# An antibody against a FeoA-like protein, edit by edit

A polar surface is hard to grip, because every hydrogen bond a binder makes there must replace one with water. This site on the ferrous iron transporter FeoA-like domain-containing protein from Eubacteriales poses that problem, with amides, hydroxyls, charges and exposed backbone. All structures and outcomes here are computed, and none is measured.

Target: MSLSDLQIGQSGVIQSISGNEKLAKRLLALGCLEGTEVKLKARSPFKDPLIITFRGFDLAIRKNDAKNIILA

Starting antibody Fv, numbered sequentially along each chain: VH: QVQLVQSGAEVKKPGASVKVSCKASGYTFTNHFMHWVRQAPGQGLEWMGYILPKSGDTKYHQNFKDRVTMTRDTSISTAYMELSRLRSDDTAVYYCARRDYLYGLSKGFGYWGQGTTVTVSS VL: DIVMSQSPSSLSASVGDRVTITCKSSQSLSPDDSDEPLLAWYQQKPGKSPKLLIYWASKLESGVPDRFSGSGSGTDFTLTISSLQPEDFATYYCQQFLRGTTFGQGTKLEIK

Computed backbone of the complex, before any changes:
């Protein structure tokens, strides 16, 4: 199951992050790592991007990048 | 320097249980999944499951889920794997392992314990 | 589970030889928009823990000699040792980490 598989309001715990180095560095800087709980807050009308929330932060993530964030 | 140091070799009878420990140092123990992998003599590597020390949440491979229990003690940065109702084909080296990262991106298992030999014989 | 198949299961070679080990997955290991497959290679010597050699199919782990290289995409991957050294006789495993984790069955590299 990846981040892209969440329904709005559903949470998951990050198991691994891959693919997009720029995004991974940004997540790391925000403390969003392996073991972080994230929640899908919203999707755009075209289902891309996804808006996730963690520790009070909101972040827009493209669907293709979300496929590379594997949930426990 | 990340280090994973495991408990010593065990000899068990069929039907018994074994509990292997893995003491972590050099990183924040609660922030990383701990994986367990075993290897029977002359055989390949077999993933058993993981624990997230922060929450205690676990995931077990289907082949082990009825017999394995993974726990941890965060006060001593130690993970445990217990396998019950041992059979002779559970004879193997049991490893703890942790995933490595580069710039937040996941790599393979960069850190391994030294392995714990468990011998199950009648 | 994603199935990982290695070949050959064993291989005899001499020091200085170029050796190639292959690994096939039952489904693509390259996520959408990623150039880098979620595949790793490990070396394991008798009585020792596995050692990470290559990650993302082609990137060398720090401290790994540059005679090791990895290549491949999609479902087909290759580990190559360009000039075999005495310390390279070991068993080699591929691993996928796209969906859970699965190891190949291993390739034993022996001295001829």
């Amino acid at each position: 199951m990846s981040l892209s598989d969440l329904q709005i309001g559903q949470s998951g715990v990050i198991q691994s992050i891959s693919g997009n180095e720029k995004l991974a560095k940004r997540l790391l800087a925000l403390g969003c790592l392996e073991g972080t709980e994230v929640k899908l807050k919203a999707r755009s009308p075209f289902k891309d991007p996804l808006i996730i929330t963690f520790r009070g932060f909101d972040l827009a993530i493209r669907k293709n990048d979300a496929k590379n964030i594997i949930l426990a | 320097q990340v280090q994973l140091v495991q408990s010593g070799a065990e000899v068990k009878k069929p039907g018994a249980s074994v509990k292997v420990s893995c003491k972590a140092s050099g990183y924040t123990f609660t922030n990383h999944f701990m994986h367990w992998v075993r290897q029977a003599p002359g055989q390949g590597l077999e993933w058993m499951g993981y624990i997230l020390p922060k929450s205690g949440d676990t995931k077990y491979h289907q082949n082990f889920k009825d017999r394995v229990t993974m726990t941890r003690d965060t006060s001593i940065s130690t993970a445990y794997m217990e396998l019950s109702r041992l059979r002779s084909d559970d004879t193997a080296v049991y490893y703890c392992a942790r995933r490595d990262y580069l710039y937040g991106l996941s790599k393979g298992f960069g850190y391994w314990g030294q392995g714990t030999t468990v011998t199950v014989s009648s | 589970d994603i199935v990982m198949s290695q070949s050959p299961s064993s291989l005899s070679a001499s020091v200085g030889d170029r050796v190639t080990i292959t690994c096939k997955s039952s489904q693509s290991l390259s996520p959408d928009d990623s150039d880098e497959p979620l595949l790793a290679w490990y070396q394991q010597k008798p009585g020792k823990s596995p050692k990470l050699l290559i990650y993302w199919a082609s990137k060398l782990e720090s401290g790994v000699p540059d005679r090791f290289s990895g290549s491949g995409s999609g479902t087909d991957f290759t580990l190559t040792i360009s000039s075999l050294q005495p310390e390279d006789f070991a068993t080699y495993y591929c691993q996928q980490f796209l969906r859970g984790t699965t190891f190949g069955q291993g390739t034993k590299l022996e001295i001829k």

## 1. Heavy-chain L105K

In a word, the prediction for L105K is better. In CDR-H3, leucine rests against target I17, S18, E21 and A24. Lysine keeps the last two and hydrogen-bonds to the target G19 backbone, which may explain the gain, although heavy-chain F33 loses target Q15. The edit is carried forward.

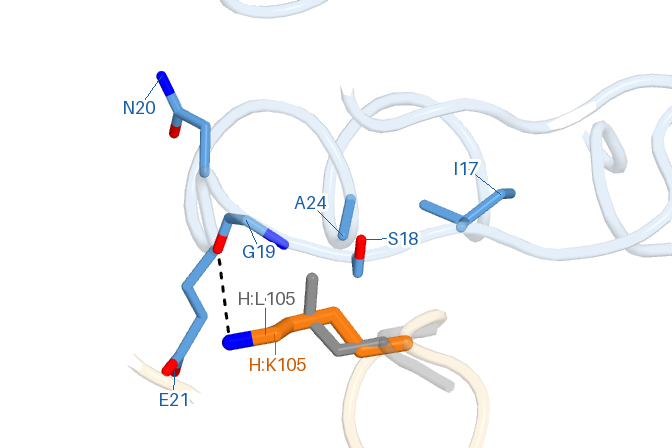
Heavy-chain L105K, old side chain gray and new orange, with target I17, G19, E21 and A24 in blue. Throughout, dashed lines are the polar contacts of just the one model drawn; the description keeps to bonds found in a majority of the models.

## 2. Heavy-chain R99G

Consider R99G: predicted affinity falls far below the best design so far. This CDR-H3 arginine forms a salt bridge with target E34. Glycine removes the charge and may loosen the loop, and no reliable binding arrangement emerges.

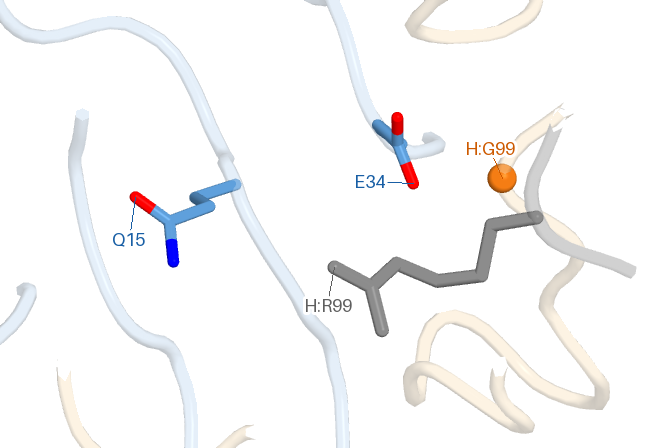
Heavy-chain R99G overlaid on the earlier pose, with target Q15 and E34.

## 3. Heavy-chain S106L

Once S106L is made, the modelled interaction is severely undermined. The CDR-H3 serine lies against target S16 and bonds to the I17 backbone through both its backbone and its hydroxyl. The variant cannot be placed confidently, perhaps because leucine crowds polar groups that its side chain cannot satisfy.

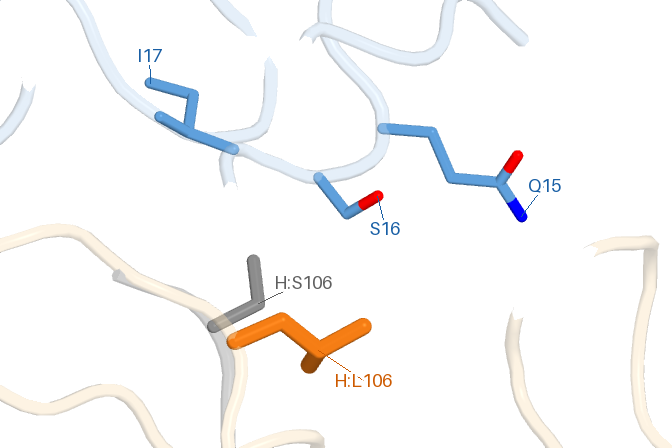
Heavy-chain S106L with target Q15, S16 and I17.

## 4. Light-chain S34D

The predicted verdict on S34D is far worse. This CDR-L1 serine only grazes target G19 and N68, and the variant has no dependable pose. Such faint contacts do not explain so large a loss, though another charge in an already acidic loop may be costly.

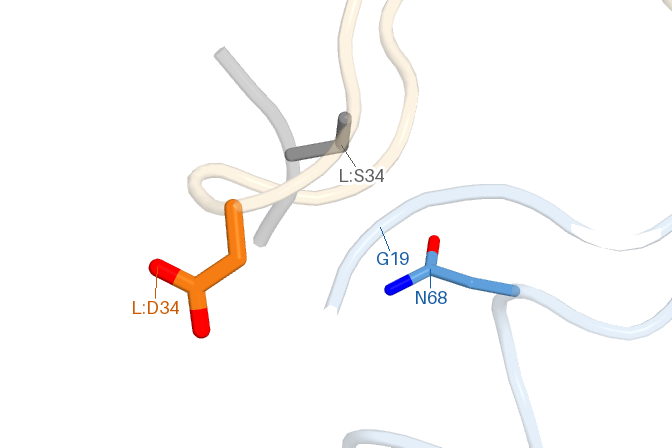
Light-chain S34D overlaid on the earlier pose, with target G19 and N68.

## 5. Heavy-chain S106N

Consider S106N: predicted affinity rises greatly. Asparagine keeps the backbone pairing with target I17 and trades serine's side-chain bond to I17 for one to S16. Elsewhere, heavy-chain H32 engages target E34, heavy-chain R99 loses its salt bridge there, and heavy-chain F33 regains target Q15. Since leucine is similar in size, polarity probably makes the difference. This edit is kept.

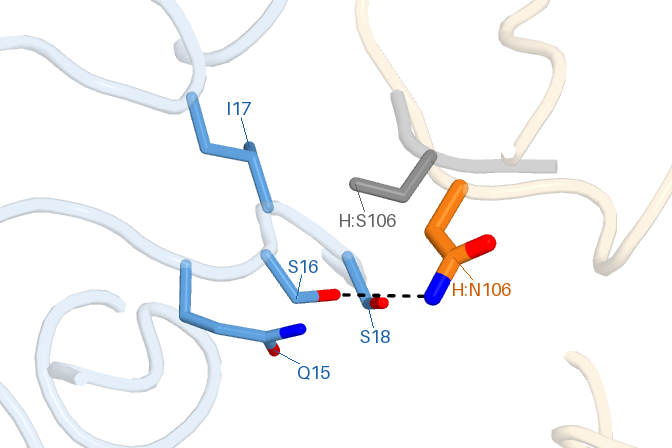
Heavy-chain S106N with target Q15 through S18.

## 6. Light-chain D32Y

Once D32Y is made, the computed interaction is strengthened. This CDR-L1 aspartate pairs with target K67 in the starting design but by now has no stable partner. Tyrosine lies against target N64, K67 and N68, and its backbone bonds to N68. Light-chain D33 gains a salt bridge with target R62 and a hydrogen bond to N64, while light-chain P31 meets target G19. The ring plausibly seats the whole loop, and it is kept.

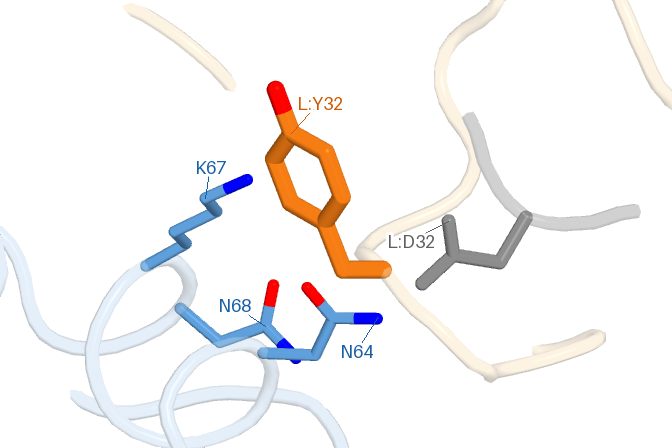
Light-chain D32Y, the old binder overlaid on the new pose, with target N64, K67 and N68.

## 7. Heavy-chain R99N

In short, R99N is predicted to be far worse. Arginine now hydrogen-bonds to the side chain and backbone of target Q15. Asparagine, like glycine, yields no trustworthy pose, suggesting that arginine's reach or charge matters.

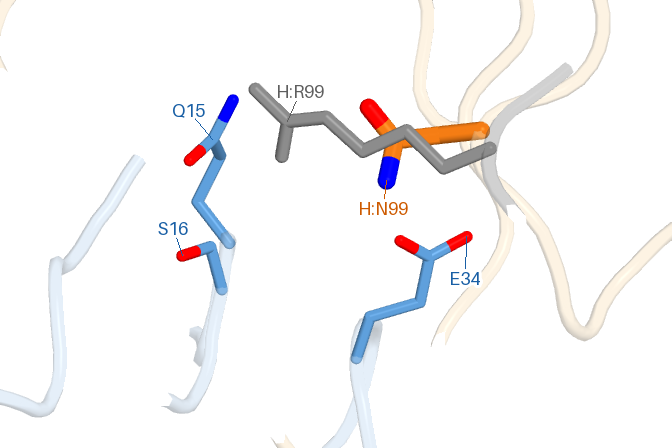
Heavy-chain R99N overlaid on the earlier pose, with target Q15, S16 and E34.

## 8. Heavy-chain K105R

Take K105R: predicted affinity is about level with the best design so far. Lysine by now forms a salt bridge with target E21. Arginine reproduces this and the G19 backbone bond, which probably explains the tie despite losing S18. Lysine stays.

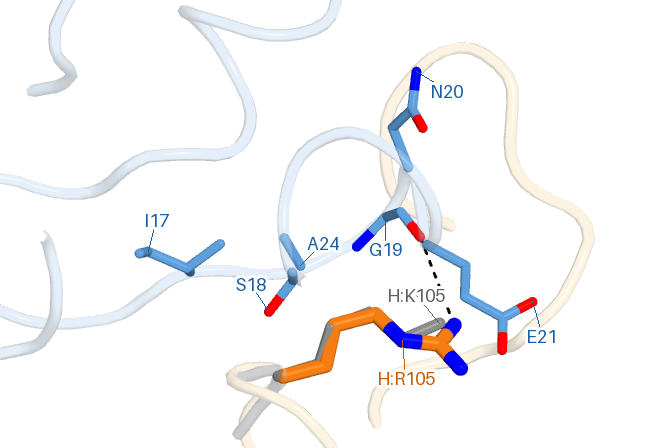
Heavy-chain K105R with target G19, E21 and A24.

## 9. Heavy-chain K105Y

With K105Y, the modelled interaction is greatly weakened. Tyrosine keeps the packing and the bond to target G19 but loses the E21 salt bridge, and heavy-chain Y103 also loses E21. The broad, rigid ring may fit this spot poorly, though the contacts leave the cause uncertain.

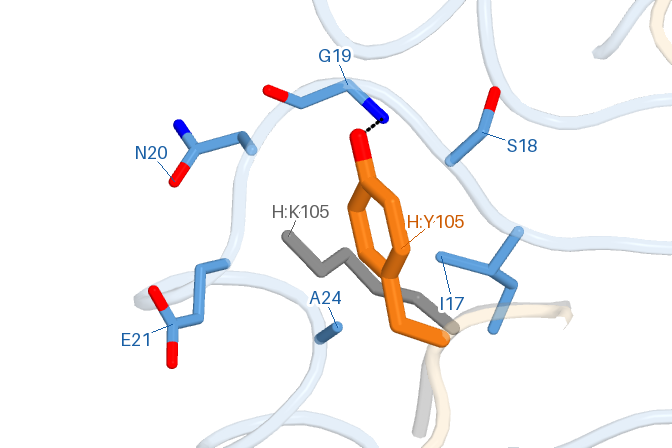
Heavy-chain K105Y with target S18, G19, E21 and A24.

## 10. Light-chain P31E

The forecast for P31E is far worse. Proline rests on target G19, whereas glutamate hydrogen-bonds to S18 and the G19 backbone and touches N68. Across the interface, however, heavy-chain H32 loses target E34 and heavy-chain R99 loses a bond to target Q15. Proline's rigidity may be worth more than new local bonds.

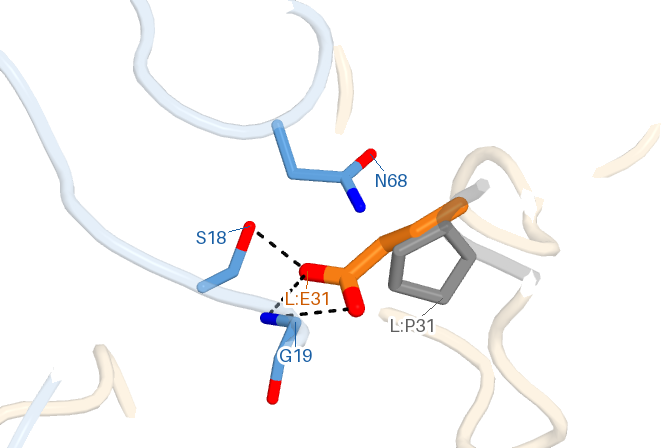
Light-chain P31E with target S18, G19 and N68.

## 11. Light-chain P31Y

Consider P31Y: expected affinity is lowered. Tyrosine contacts target S18 and N68 instead of G19, and heavy-chain K105 loses S18. Two very different replacements both fall behind, which suggests that proline shapes CDR-L1.

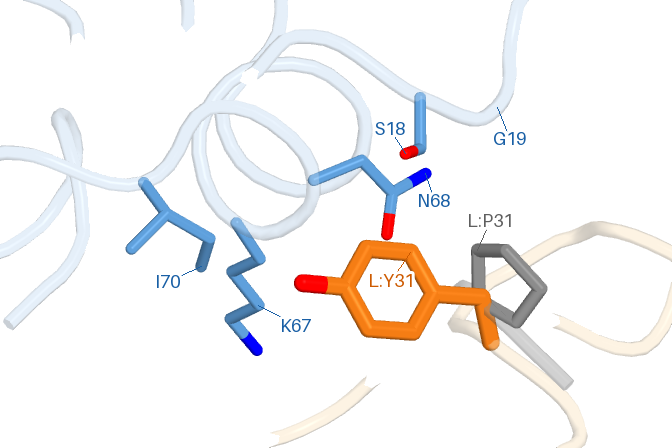
Light-chain P31Y with target S18, G19 and N68.

## 12. Heavy-chain N31H

Once N31H is made, the predicted interaction is essentially preserved. This CDR-H1 asparagine merely brushes target E34 and G35, and histidine brushes only E34. Neither appears to contribute much, and asparagine stays.

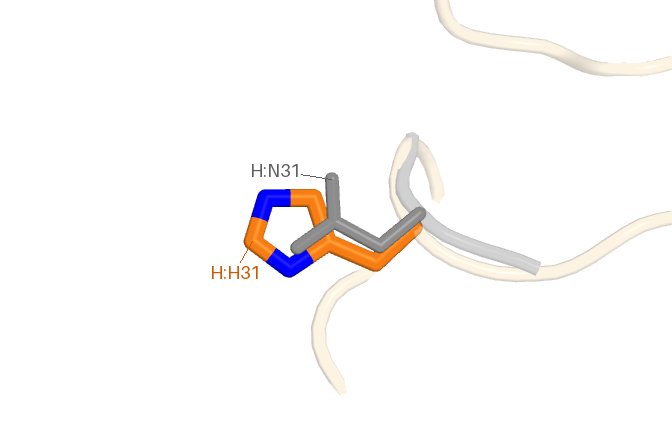
Heavy-chain N31H, with no target residue near enough to draw.

## 13. Heavy-chain F33H

Summed up, F33H is computed to be far worse. In CDR-H1, phenylalanine spans target Q15, E34 and A72. Histidine instead sits against target L33 and E34, bonding to the E34 backbone, and the pose shifts. Heavy-chain Y50 moves from target Q15 to E34, and heavy-chain H32 loses E34. New polar contacts from heavy-chain K59 and R99 do not compensate, so the larger nonpolar ring probably holds the antibody in register.

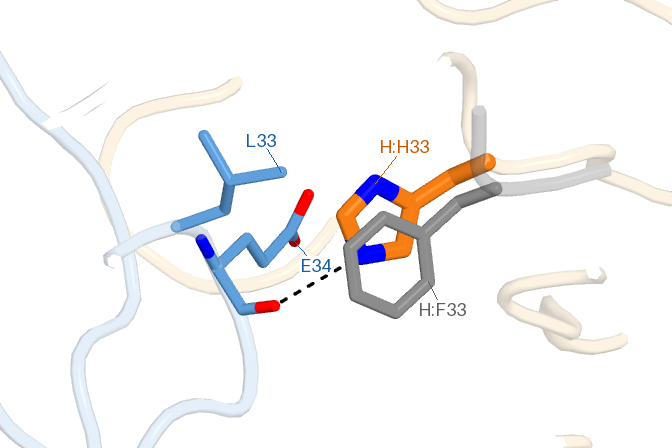
Heavy-chain F33H, the old binder overlaid on the new pose, with target L33 and E34.

## 14. Light-chain R99S

Take R99S in the light chain: predicted affinity hardly moves. Neither residue at this CDR-L3 position keeps a lasting contact with the target, which fits the tie. The edit is not adopted.

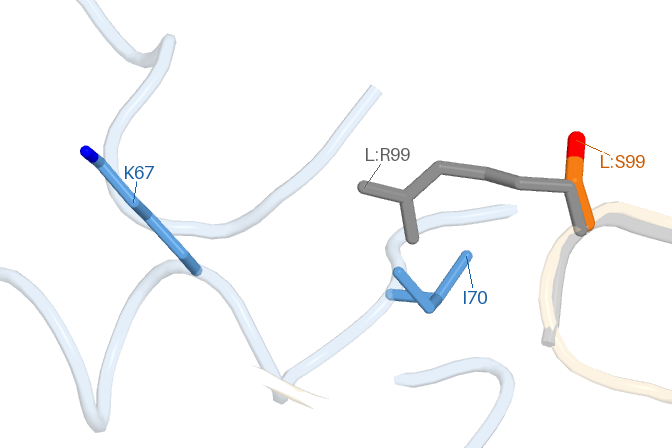
Light-chain R99S with target K67 and I70.

## 15. Heavy-chain K54S

After K54S, the modelled interaction is about as strong as before. The CDR-H2 lysine bonds to the target G35 backbone, while serine finds no stable partner. Water may replace that bond at little cost. Lysine stays.

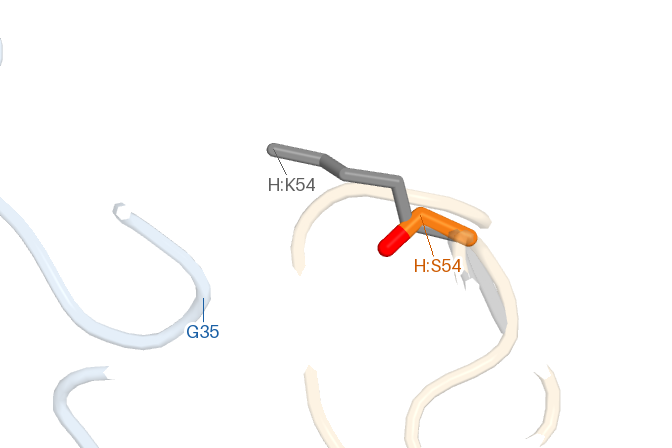
Heavy-chain K54S with target G35.

## 16. Heavy-chain K105L

In a word, the prediction for K105L is neutral. Restoring leucine gives up the bond to target G19 and the E21 salt bridge, but recovers I17 and ends a close approach between light-chain E36 and target E21, both negative. Lysine stays, yet its advantage in design 1 seems to depend on the surrounding residues. Lost charge alone is therefore unlikely to explain tyrosine's result.

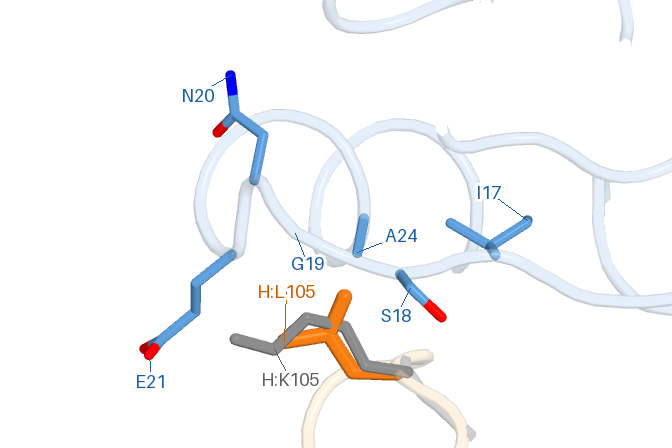
Heavy-chain K105L with target I17, S18, E21 and A24.

## 17. Heavy-chain Y101T

Consider Y101T: computed affinity roughly matches the best design so far. The CDR-H3 tyrosine touches and hydrogen-bonds to target E34. Threonine makes no persistent contact, and heavy-chain H32 also lets go of E34, so these contacts appear dispensable. The edit is not kept.

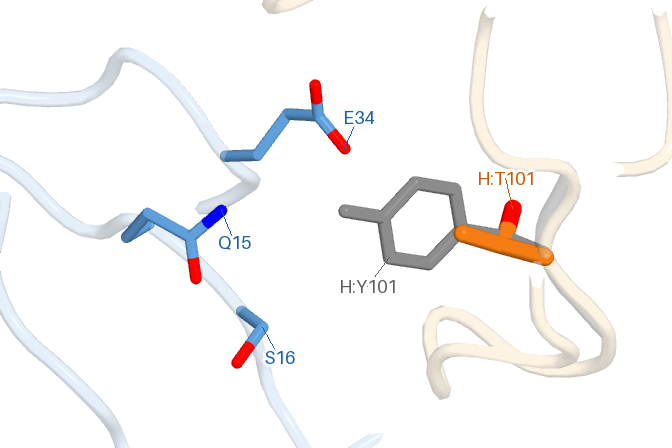
Heavy-chain Y101T with target Q15, S16 and E34.

## 18. Heavy-chain Y101L

Once Y101L is made, the predicted interaction is largely preserved. Leucine only skims target E34, without tyrosine's hydrogen bond. Heavy-chain F33 and K105 gain target I14 and I17 respectively, perhaps offsetting losses such as the salt bridge from light-chain D33 to target R62. Tyrosine stays.

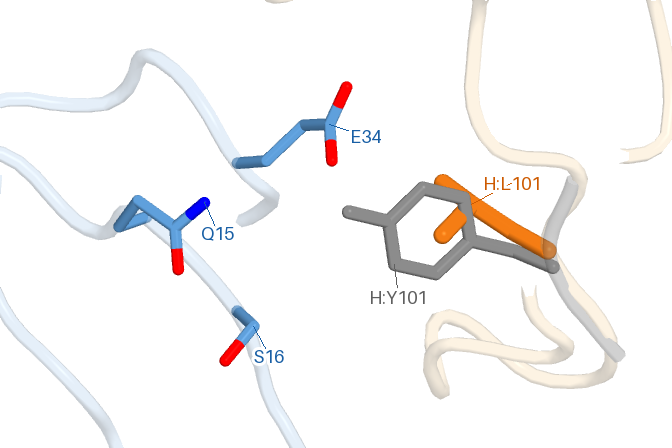
Heavy-chain Y101L with target Q15, S16 and E34.

## What this target wants

Design 6 is the best overall. It carries heavy-chain L105K and S106N with light-chain D32Y, and is predicted to bind far better than the start.

Its sequence: VH: QVQLVQSGAEVKKPGASVKVSCKASGYTFTNHFMHWVRQAPGQGLEWMGYILPKSGDTKYHQNFKDRVTMTRDTSISTAYMELSRLRSDDTAVYYCARRDYLYGKNKGFGYWGQGTTVTVSS VL: DIVMSQSPSSLSASVGDRVTITCKSSQSLSPYDSDEPLLAWYQQKPGKSPKLLIYWASKLESGVPDRFSGSGSGTDFTLTISSLQPEDFATYYCQQFLRGTTFGQGTKLEIK

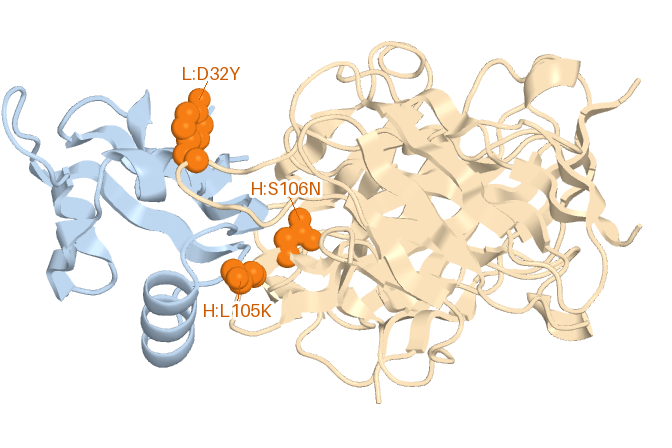
The final complex, target pale blue and binder pale orange, with side chains that differ from the start as orange spheres.

In the heavy chain, the predictions favor a long, positive R99 reaching target Q15, a nonpolar F33 ring across target Q15, E34 and A72, and a compact polar residue at 106, preferably asparagine, pairing with the target I17 backbone. Heavy-chain 105, beside target E21 and A24, accepts lysine, arginine or leucine once the other edits are present. In the light chain, they favor a rigid P31 by target G19 and an aromatic Y32 against target N64, K67 and N68.

Heavy-chain 31, 54 and 101 and light-chain 99 tolerate the replacements tried. The predictions argue against shortening heavy-chain R99, and against histidine at 33, tyrosine at 105 or leucine at 106 in that chain. They also disfavor aspartate at light-chain 34 and replacing light-chain P31, even when the replacement adds local hydrogen bonds.